Researcher: The target is a bacterial type II toxin-antitoxin system toxin of the RelE/ParE family: MHKYTVRIADSVVKKLSKLPTDVENKIVISIESLIHNPRPHGCKKLKARDGYRVRVGDYRIIYQIIDNILTVLVLDIGHRKDIYQ

The starting antibody Fv, numbered sequentially along each chain, is: VH: QVQLQESGPGLVKPSETLSLTCTVSGGSIDYYSWSWIRQPPGKGLEWIGYILLNGVTNYNPSLKSRVTISVDTAKNQFSLNLNSVTAADTAVYYCARGQVKPPSSGFLHIYIDVWGQGTPVTVSS VL: DIVMTQSPLSLPVTPGEPASMSCRSSQSSKDEDIPNAVDWYLQKPGQSPQLLIYLTSKRASGVSDRFSGSGSGTNFTLKISRVEAEDVGVYYCMQYHVGDFTFGPGTKVDIK

Co-folded model of the target and the binder:
Amino acid sequence: MHKYTVRIADSVVKKLSKLPTDVENKIVISIESLIHNPRPHGCKKLKARDGYRVRVGDYRIIYQIIDNILTVLVLDIGHRKDIYQ
Amino acid sequence: QVQLQESGPGLVKPSETLSLTCTVSGGSIDYYSWSWIRQPPGKGLEWIGYILLNGVTNYNPSLKSRVTISVDTAKNQFSLNLNSVTAADTAVYYCARGQVKPPSSGFLHIYIDVWGQGTPVTVSS
Amino acid sequence: DIVMTQSPLSLPVTPGEPASMSCRSSQSSKDEDIPNAVDWYLQKPGQSPQLLIYLTSKRASGVSDRFSGSGSGTNFTLKISRVEAEDVGVYYCMQYHVGDFTFGPGTKVDIK
């Protein structure tokens, strides 16, 4: 019901700009959908850090949810094999 | 080139459901925002709603209670149902593709980059 | 709940002369960090709308450099450096804001 404002970290904007167009489009559509539901089916809470992740093909989107100000912070994206932390 | 074509009945009786389909050709329905937009005779444009391929919808608050937008990826189509129509729903209906951009500001922006030809719908007894 | 206004609503023009029109957002937002941007569309008589300008100032592919957009905050401007007869139609601004699209009422451009 409540809409969330989505803010994308500068580093993520840079990473997105380097991706093939079809991959970038997949990821930005998934990010847009977080406005309407920041905890979609298939999202996972991270174990070692504050935040959540969702999968988009071979990529993961790492984000935080700040419910009291209705905000989603997109902190990282990467190929699932390349995200180790 | 991507082309969008609306189809559906041009005449709908009051209180019934208006149903339209947009067929996307010359490109994939994947990875875009897909909108319905209408224009009553002699009046301006009104956004009805969009659907994202993952099934997420967002609707104009003034219409939200009556609107359903759906997608059929196998047919490369998306559809509009508008319930309980009145004469006020008489309009030309456009389907449209939205490009999602991550601008340097860190906030997403959507702009409509492809429009269908429009299909007139009259609500009349 | 954004309201978009456009001025003037009717703009008579003479071919070869410049034209200018404006768009204003009533933006009532607690997220003042979000930069406002508008897109501009032209609907020629009897046609579907077509994109002219996106993200306030970027011309869409194939759009003449006679068209330029500018603005920030709540005020935005579309300029035509030299009007041509084919520029006749209704110009709509639109704001995307957190999932929602709001069109302005349009500026109708006609030859005098």

Modeller: All structures and outcomes here are computed, so every statement about binding is a prediction rather than a measurement.

Researcher: The first trial is heavy-chain N54S, in CDR-H2, where asparagine hydrogen-bonds to target S33. How does it fare?

Modeller: It ranks lower than the starting design, which remains the running best. Serine also bonds to S33, so the contacts don't explain the drop.

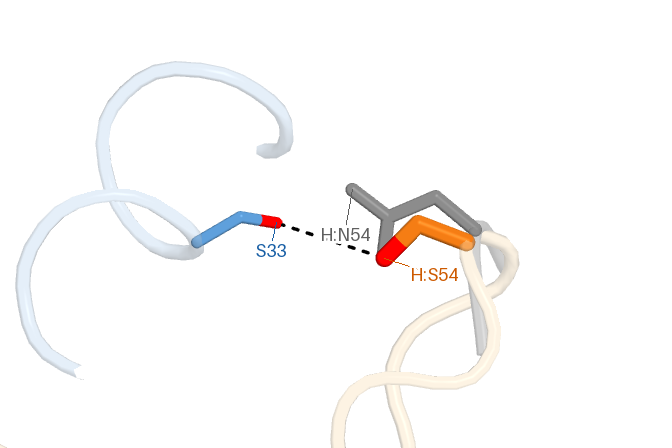
Heavy-chain N54S beside target S33, with the old side chain gray, the new one orange and target residues blue. Throughout, dashed lines are the polar contacts of just the one model drawn; only those that persist from model to model count as bonds in the text.

Researcher: In the same loop, heavy-chain N58 hydrogen-bonds to target K3 and rests against H36. What about N58Q?

Modeller: The calculation disfavors it. Glutamine bonds to target H36 but gives up K3, and heavy-chain P102 loses target L16. The longer side chain may position its amide less suitably.

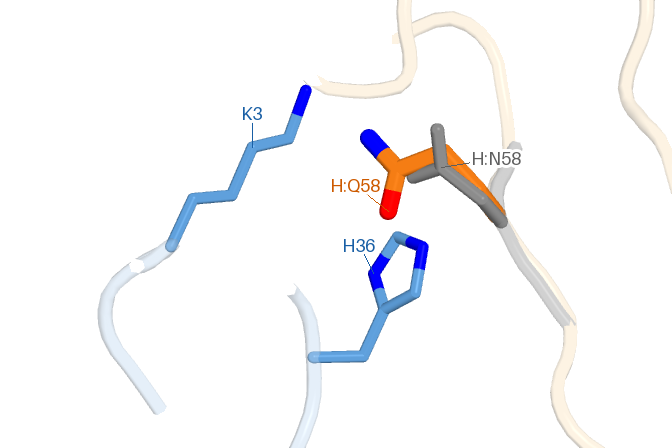
Heavy-chain N58Q with target K3 and H36.

Researcher: Light-chain D100, in CDR-L3, forms a salt bridge with target K3. What does D100S do?

Modeller: It is predicted to impair binding greatly. Serine only grazes K3, and the hydrogen bond to target H36 passes from heavy-chain Y50 to N58. Losing the charge pair is the likely cost.

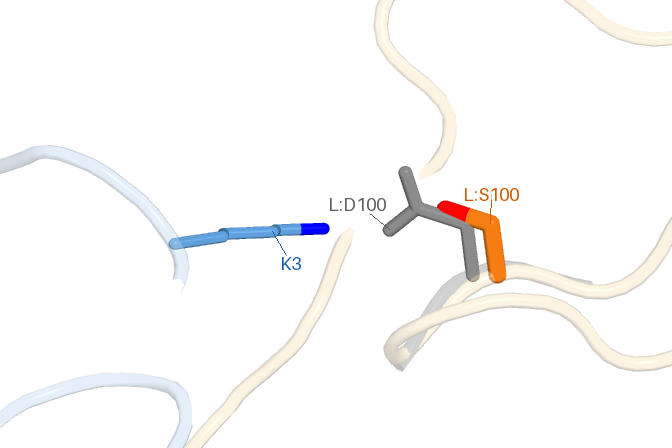
Light-chain D100S with target K3.

Researcher: Heavy-chain Y31, in CDR-H1, lies against target N25 and K26. And Y31I?

Modeller: That ranks lower. Isoleucine touches the same residues, leaving no clear explanation, though a branched hydrocarbon may suit this polar patch poorly.

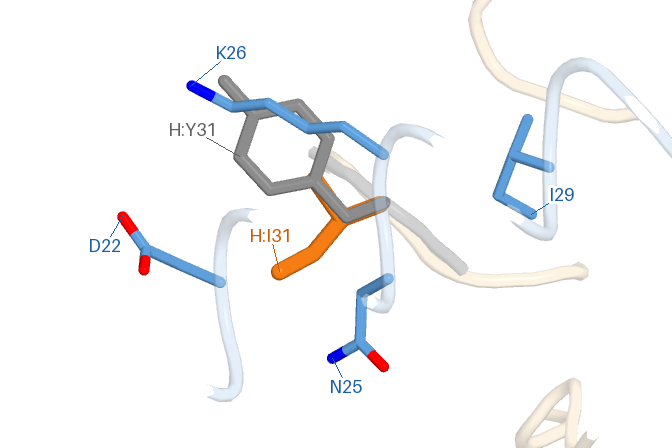
Heavy-chain Y31I with target D22, N25, K26 and I29.

Researcher: Nearby, heavy-chain S33 just brushes target I29. How does S33Y compare?

Modeller: It is disfavored by the calculation. Tyrosine contacts target I29 and bonds to E32, while heavy-chain Y31 gains I29 and a backbone hydrogen bond to N25. However, heavy-chain Y50 loses its bond to target H36, and L52 loses target E32 and S33. The ring probably displaces useful neighbors.

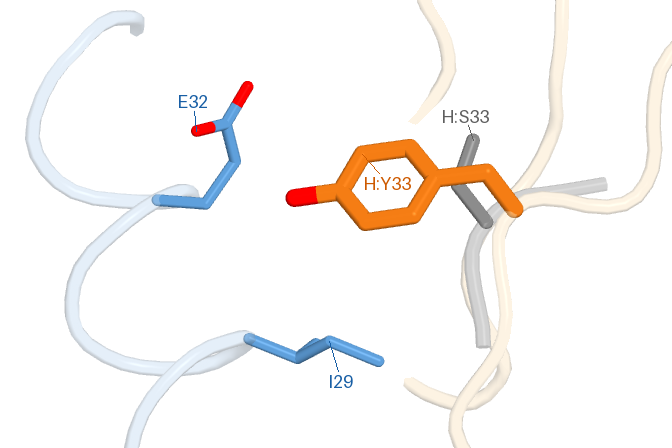
Heavy-chain S33Y with target I29 and E32.

Researcher: Light-chain Y96, in CDR-L3, hydrogen-bonds to target E32. What happens with Y96N?

Modeller: The design ranks far lower. Asparagine makes no lasting contact with the target; although polar, it is probably too short to reach the glutamate.

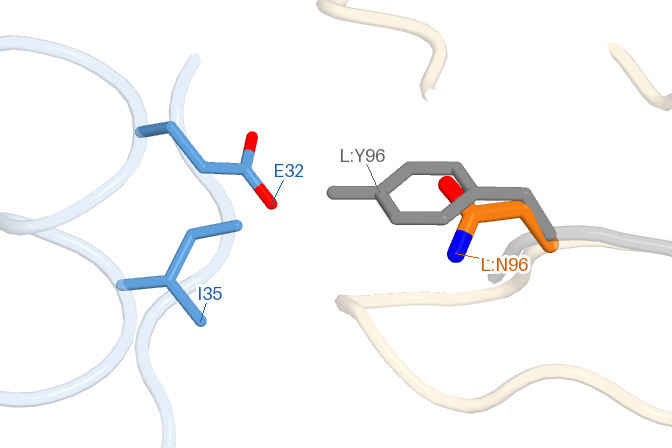
Light-chain Y96N with target E32 and I35.

Researcher: And light-chain Y96G, replacing that same partner of target E32?

Modeller: The calculation strongly disfavors it. The modelled placement is too uncertain to read contacts from, but both substitutions suggest that tyrosine's reach and hydroxyl matter.

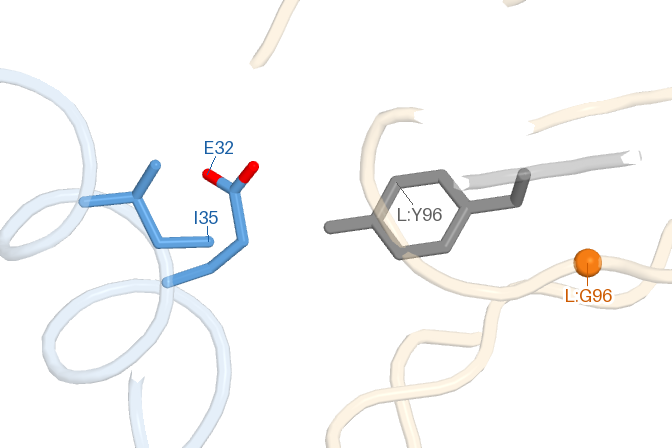
Light-chain Y96G with target E32 and I35.

Researcher: In CDR-H3, heavy-chain G106 makes a backbone-to-backbone hydrogen bond with I8, on a target strand. What about G106F?

Modeller: Predicted binding is severely impaired. The bond disappears, and phenylalanine merely skims target V6, R7 and I8. Its bulk probably keeps the backbones apart.

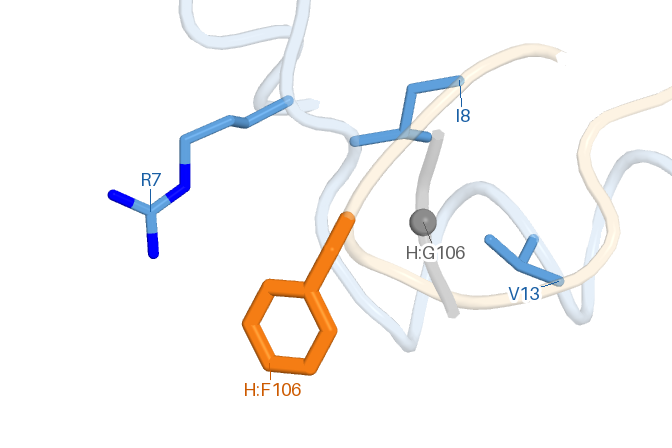
Heavy-chain G106F with target R7, I8 and V13.

Researcher: How does heavy-chain G106V do, at the same backbone link to target I8?

Modeller: It ranks lower, though less drastically. Valine keeps the bond and adds packing against I8, but heavy-chain P102 loses target L16. Glycine's small size or backbone freedom seems to suit this spot.

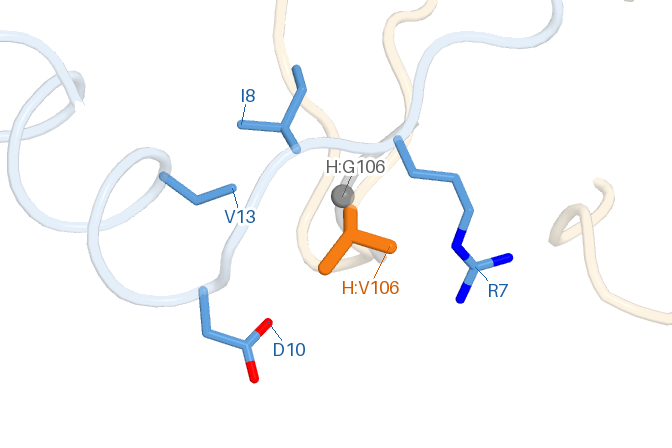
Heavy-chain G106V with target R7, I8, D10 and V13.

Researcher: Heavy-chain L52, in CDR-H2, sits against I29, E32 and S33 of a target helix. What comes of L52W?

Modeller: It is heavily disfavored by the calculation. Tryptophan retains I29 and hydrogen-bonds to E32 but leaves target S33, and heavy-chain V100 loses I29. The indole is probably too large for the space leucine fills.

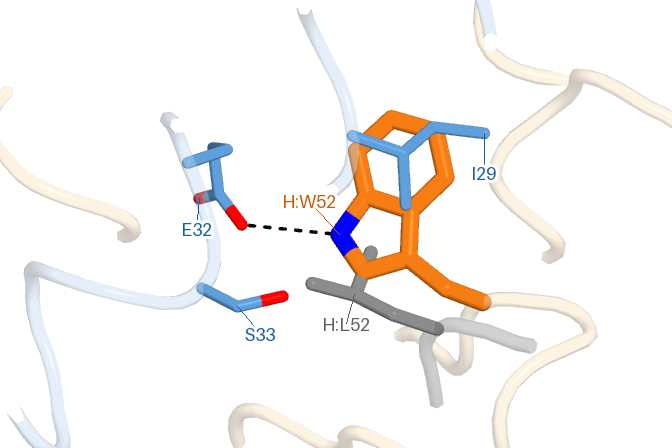
Heavy-chain L52W with target I29, E32 and S33.

Researcher: What about light-chain D100F, at the salt bridge to target K3?

Modeller: It ranks much lower. Phenylalanine lies against the lysine but, like serine, cannot balance its charge, which points to a need for an acidic residue.

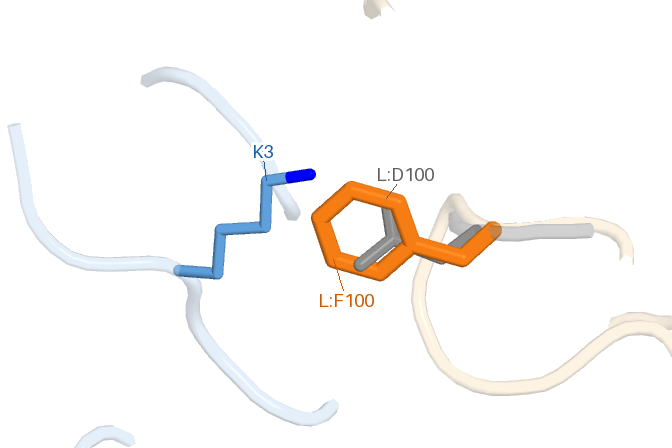
Light-chain D100F with target K3.

Researcher: Heavy-chain P102, in CDR-H3, nestles against target L16 and V28. What does P102A do?

Modeller: It is predicted to improve binding and becomes the running best. Alanine only lightly touches target I8, V13, L16 and V28, while heavy-chain Y50 gains packing against target E32. Removing proline's constraint may let the loop settle more comfortably.

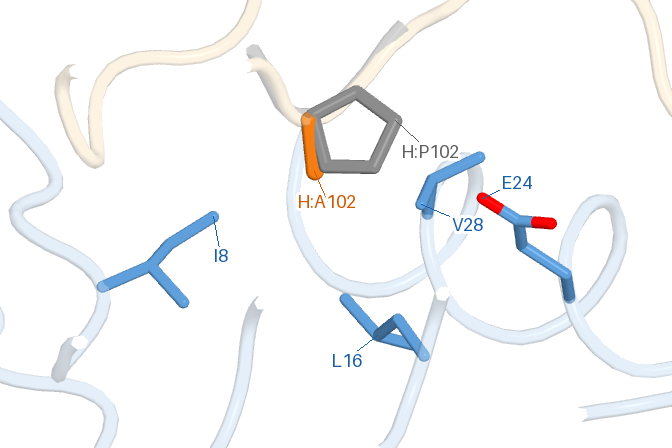
Heavy-chain P102A with target I8, L16, E24 and V28.

Researcher: On that background comes heavy-chain L53A, in CDR-H2, where leucine has no consistent target contact. The result?

Modeller: It ranks higher, so the running best now carries both alanines. The new one grazes target I29, and heavy-chain N54 now leans against I29 too. Trimming the leucine may let the loop approach the helix.

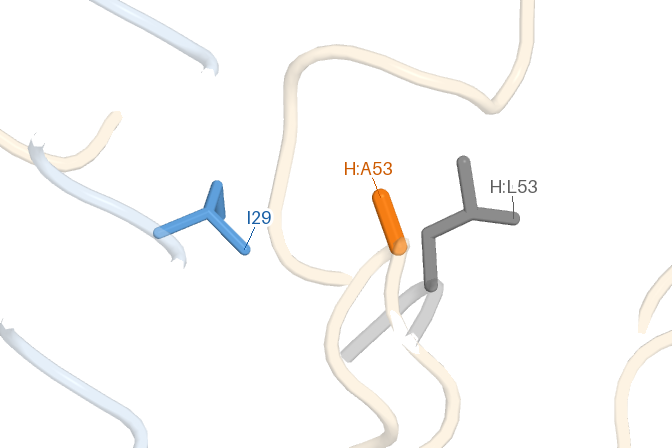
Heavy-chain L53A with target I29.

Researcher: Heavy-chain Y31 now contacts target D22, N25 and K26. How does Y31G compare with the running best?

Modeller: They rank about level, so tyrosine stays. Glycine only brushes target N25, K26 and I29, and heavy-chain N54 loses I29. The ring apparently contributes little overall.

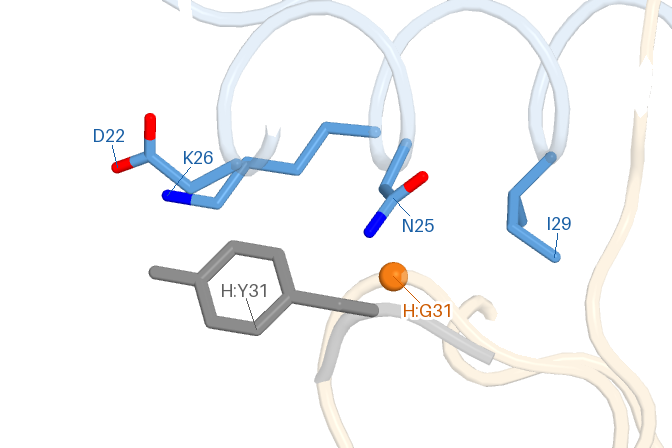
Heavy-chain Y31G with target D22, N25, K26 and I29.

Researcher: And heavy-chain Y31H, replacing the same ring beside target D22, N25 and K26?

Modeller: Predicted binding is essentially unchanged, and the mutation is not kept. Histidine retains N25 and K26. The position seems fairly tolerant, with isoleucine, tried on the earlier background, the exception.

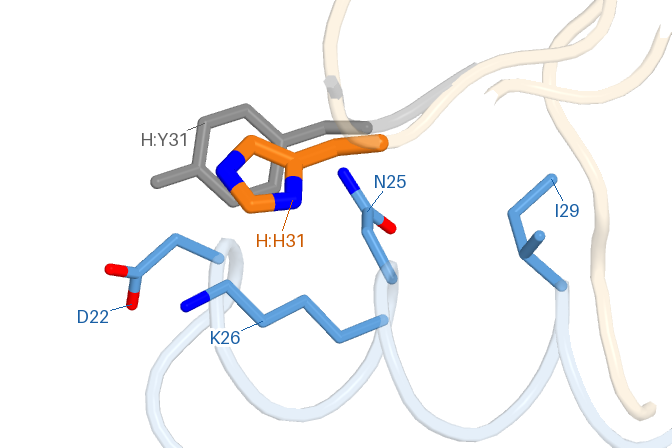
Heavy-chain Y31H with target D22, N25, K26 and I29.

Researcher: Light-chain N36, in CDR-L1, has no regular contact with the target. What about N36L?

Modeller: The calculation is indifferent, so asparagine stays. Leucine doesn't engage the target either, which probably explains why.

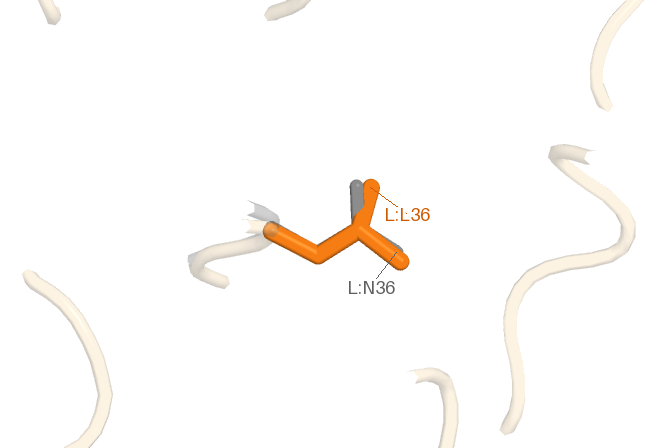
Light-chain N36L, with no target residue near enough to draw.

Researcher: Heavy-chain P103, in CDR-H3, makes glancing contact with target V13. And P103T?

Modeller: It ranks about the same and is not carried forward. Threonine also grazes V13. Heavy-chain V100 gains target I29 and L108 gains V6, while F107 loses T5; these shifts may cancel.

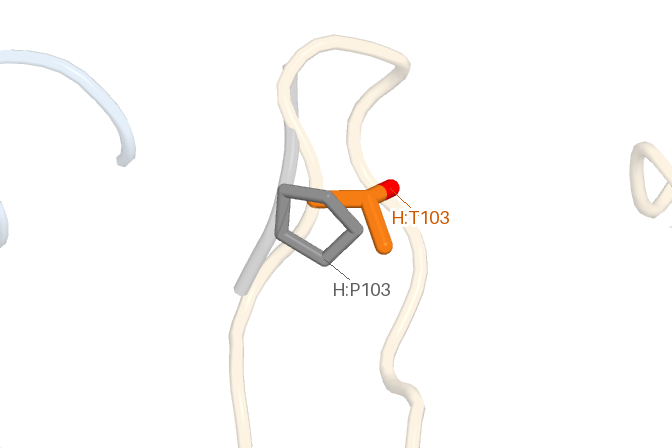
Heavy-chain P103T, with no target residue near enough to draw.

Researcher: Which design is best overall?

Modeller: The one with heavy-chain L53A/P102A, which ranks far higher than the start and has a confidently predicted interface: VH: QVQLQESGPGLVKPSETLSLTCTVSGGSIDYYSWSWIRQPPGKGLEWIGYILANGVTNYNPSLKSRVTISVDTAKNQFSLNLNSVTAADTAVYYCARGQVKAPSSGFLHIYIDVWGQGTPVTVSS VL: DIVMTQSPLSLPVTPGEPASMSCRSSQSSKDEDIPNAVDWYLQKPGQSPQLLIYLTSKRASGVSDRFSGSGSGTNFTLKISRVEAEDVGVYYCMQYHVGDFTFGPGTKVDIK

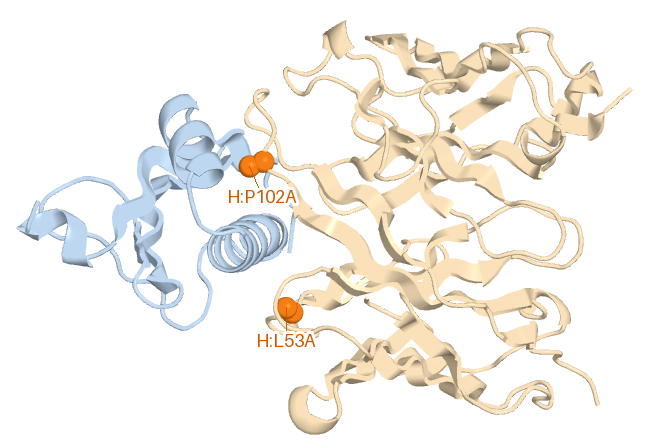
The whole final complex, with the target pale blue, the binder pale orange and side chains differing from the start as orange spheres.

Researcher: What does this target want from a binder?

Modeller: The predictions favor an acidic residue at light-chain 100 for target K3, tyrosine at light-chain 96 to reach target E32, and glycine at heavy-chain 106 for backbone pairing with target I8. Along the target helix, they favor heavy-chain L52 for its moderate hydrophobic bulk, a small residue at heavy-chain 33, and asparagine at heavy-chain 54 and 58. Alanine is preferred over the original residues at heavy-chain 53 and 102, possibly because it lets the loops settle.

Other modelled contacts are untested by mutation. Heavy-chain Y50 hydrogen-bonds to target E32 and H36, heavy-chain F107 covers target T5 and R7, heavy-chain L108 meets target I8, I31 and E32, and light-chain D33 forms a salt bridge with target R7.

The predictions argue against removing the charge facing target K3, shortening light-chain Y96, or putting large rings at heavy-chain 33, 52 or 106. A new hydrogen bond is no guarantee of better predicted binding when existing contacts are lost with it.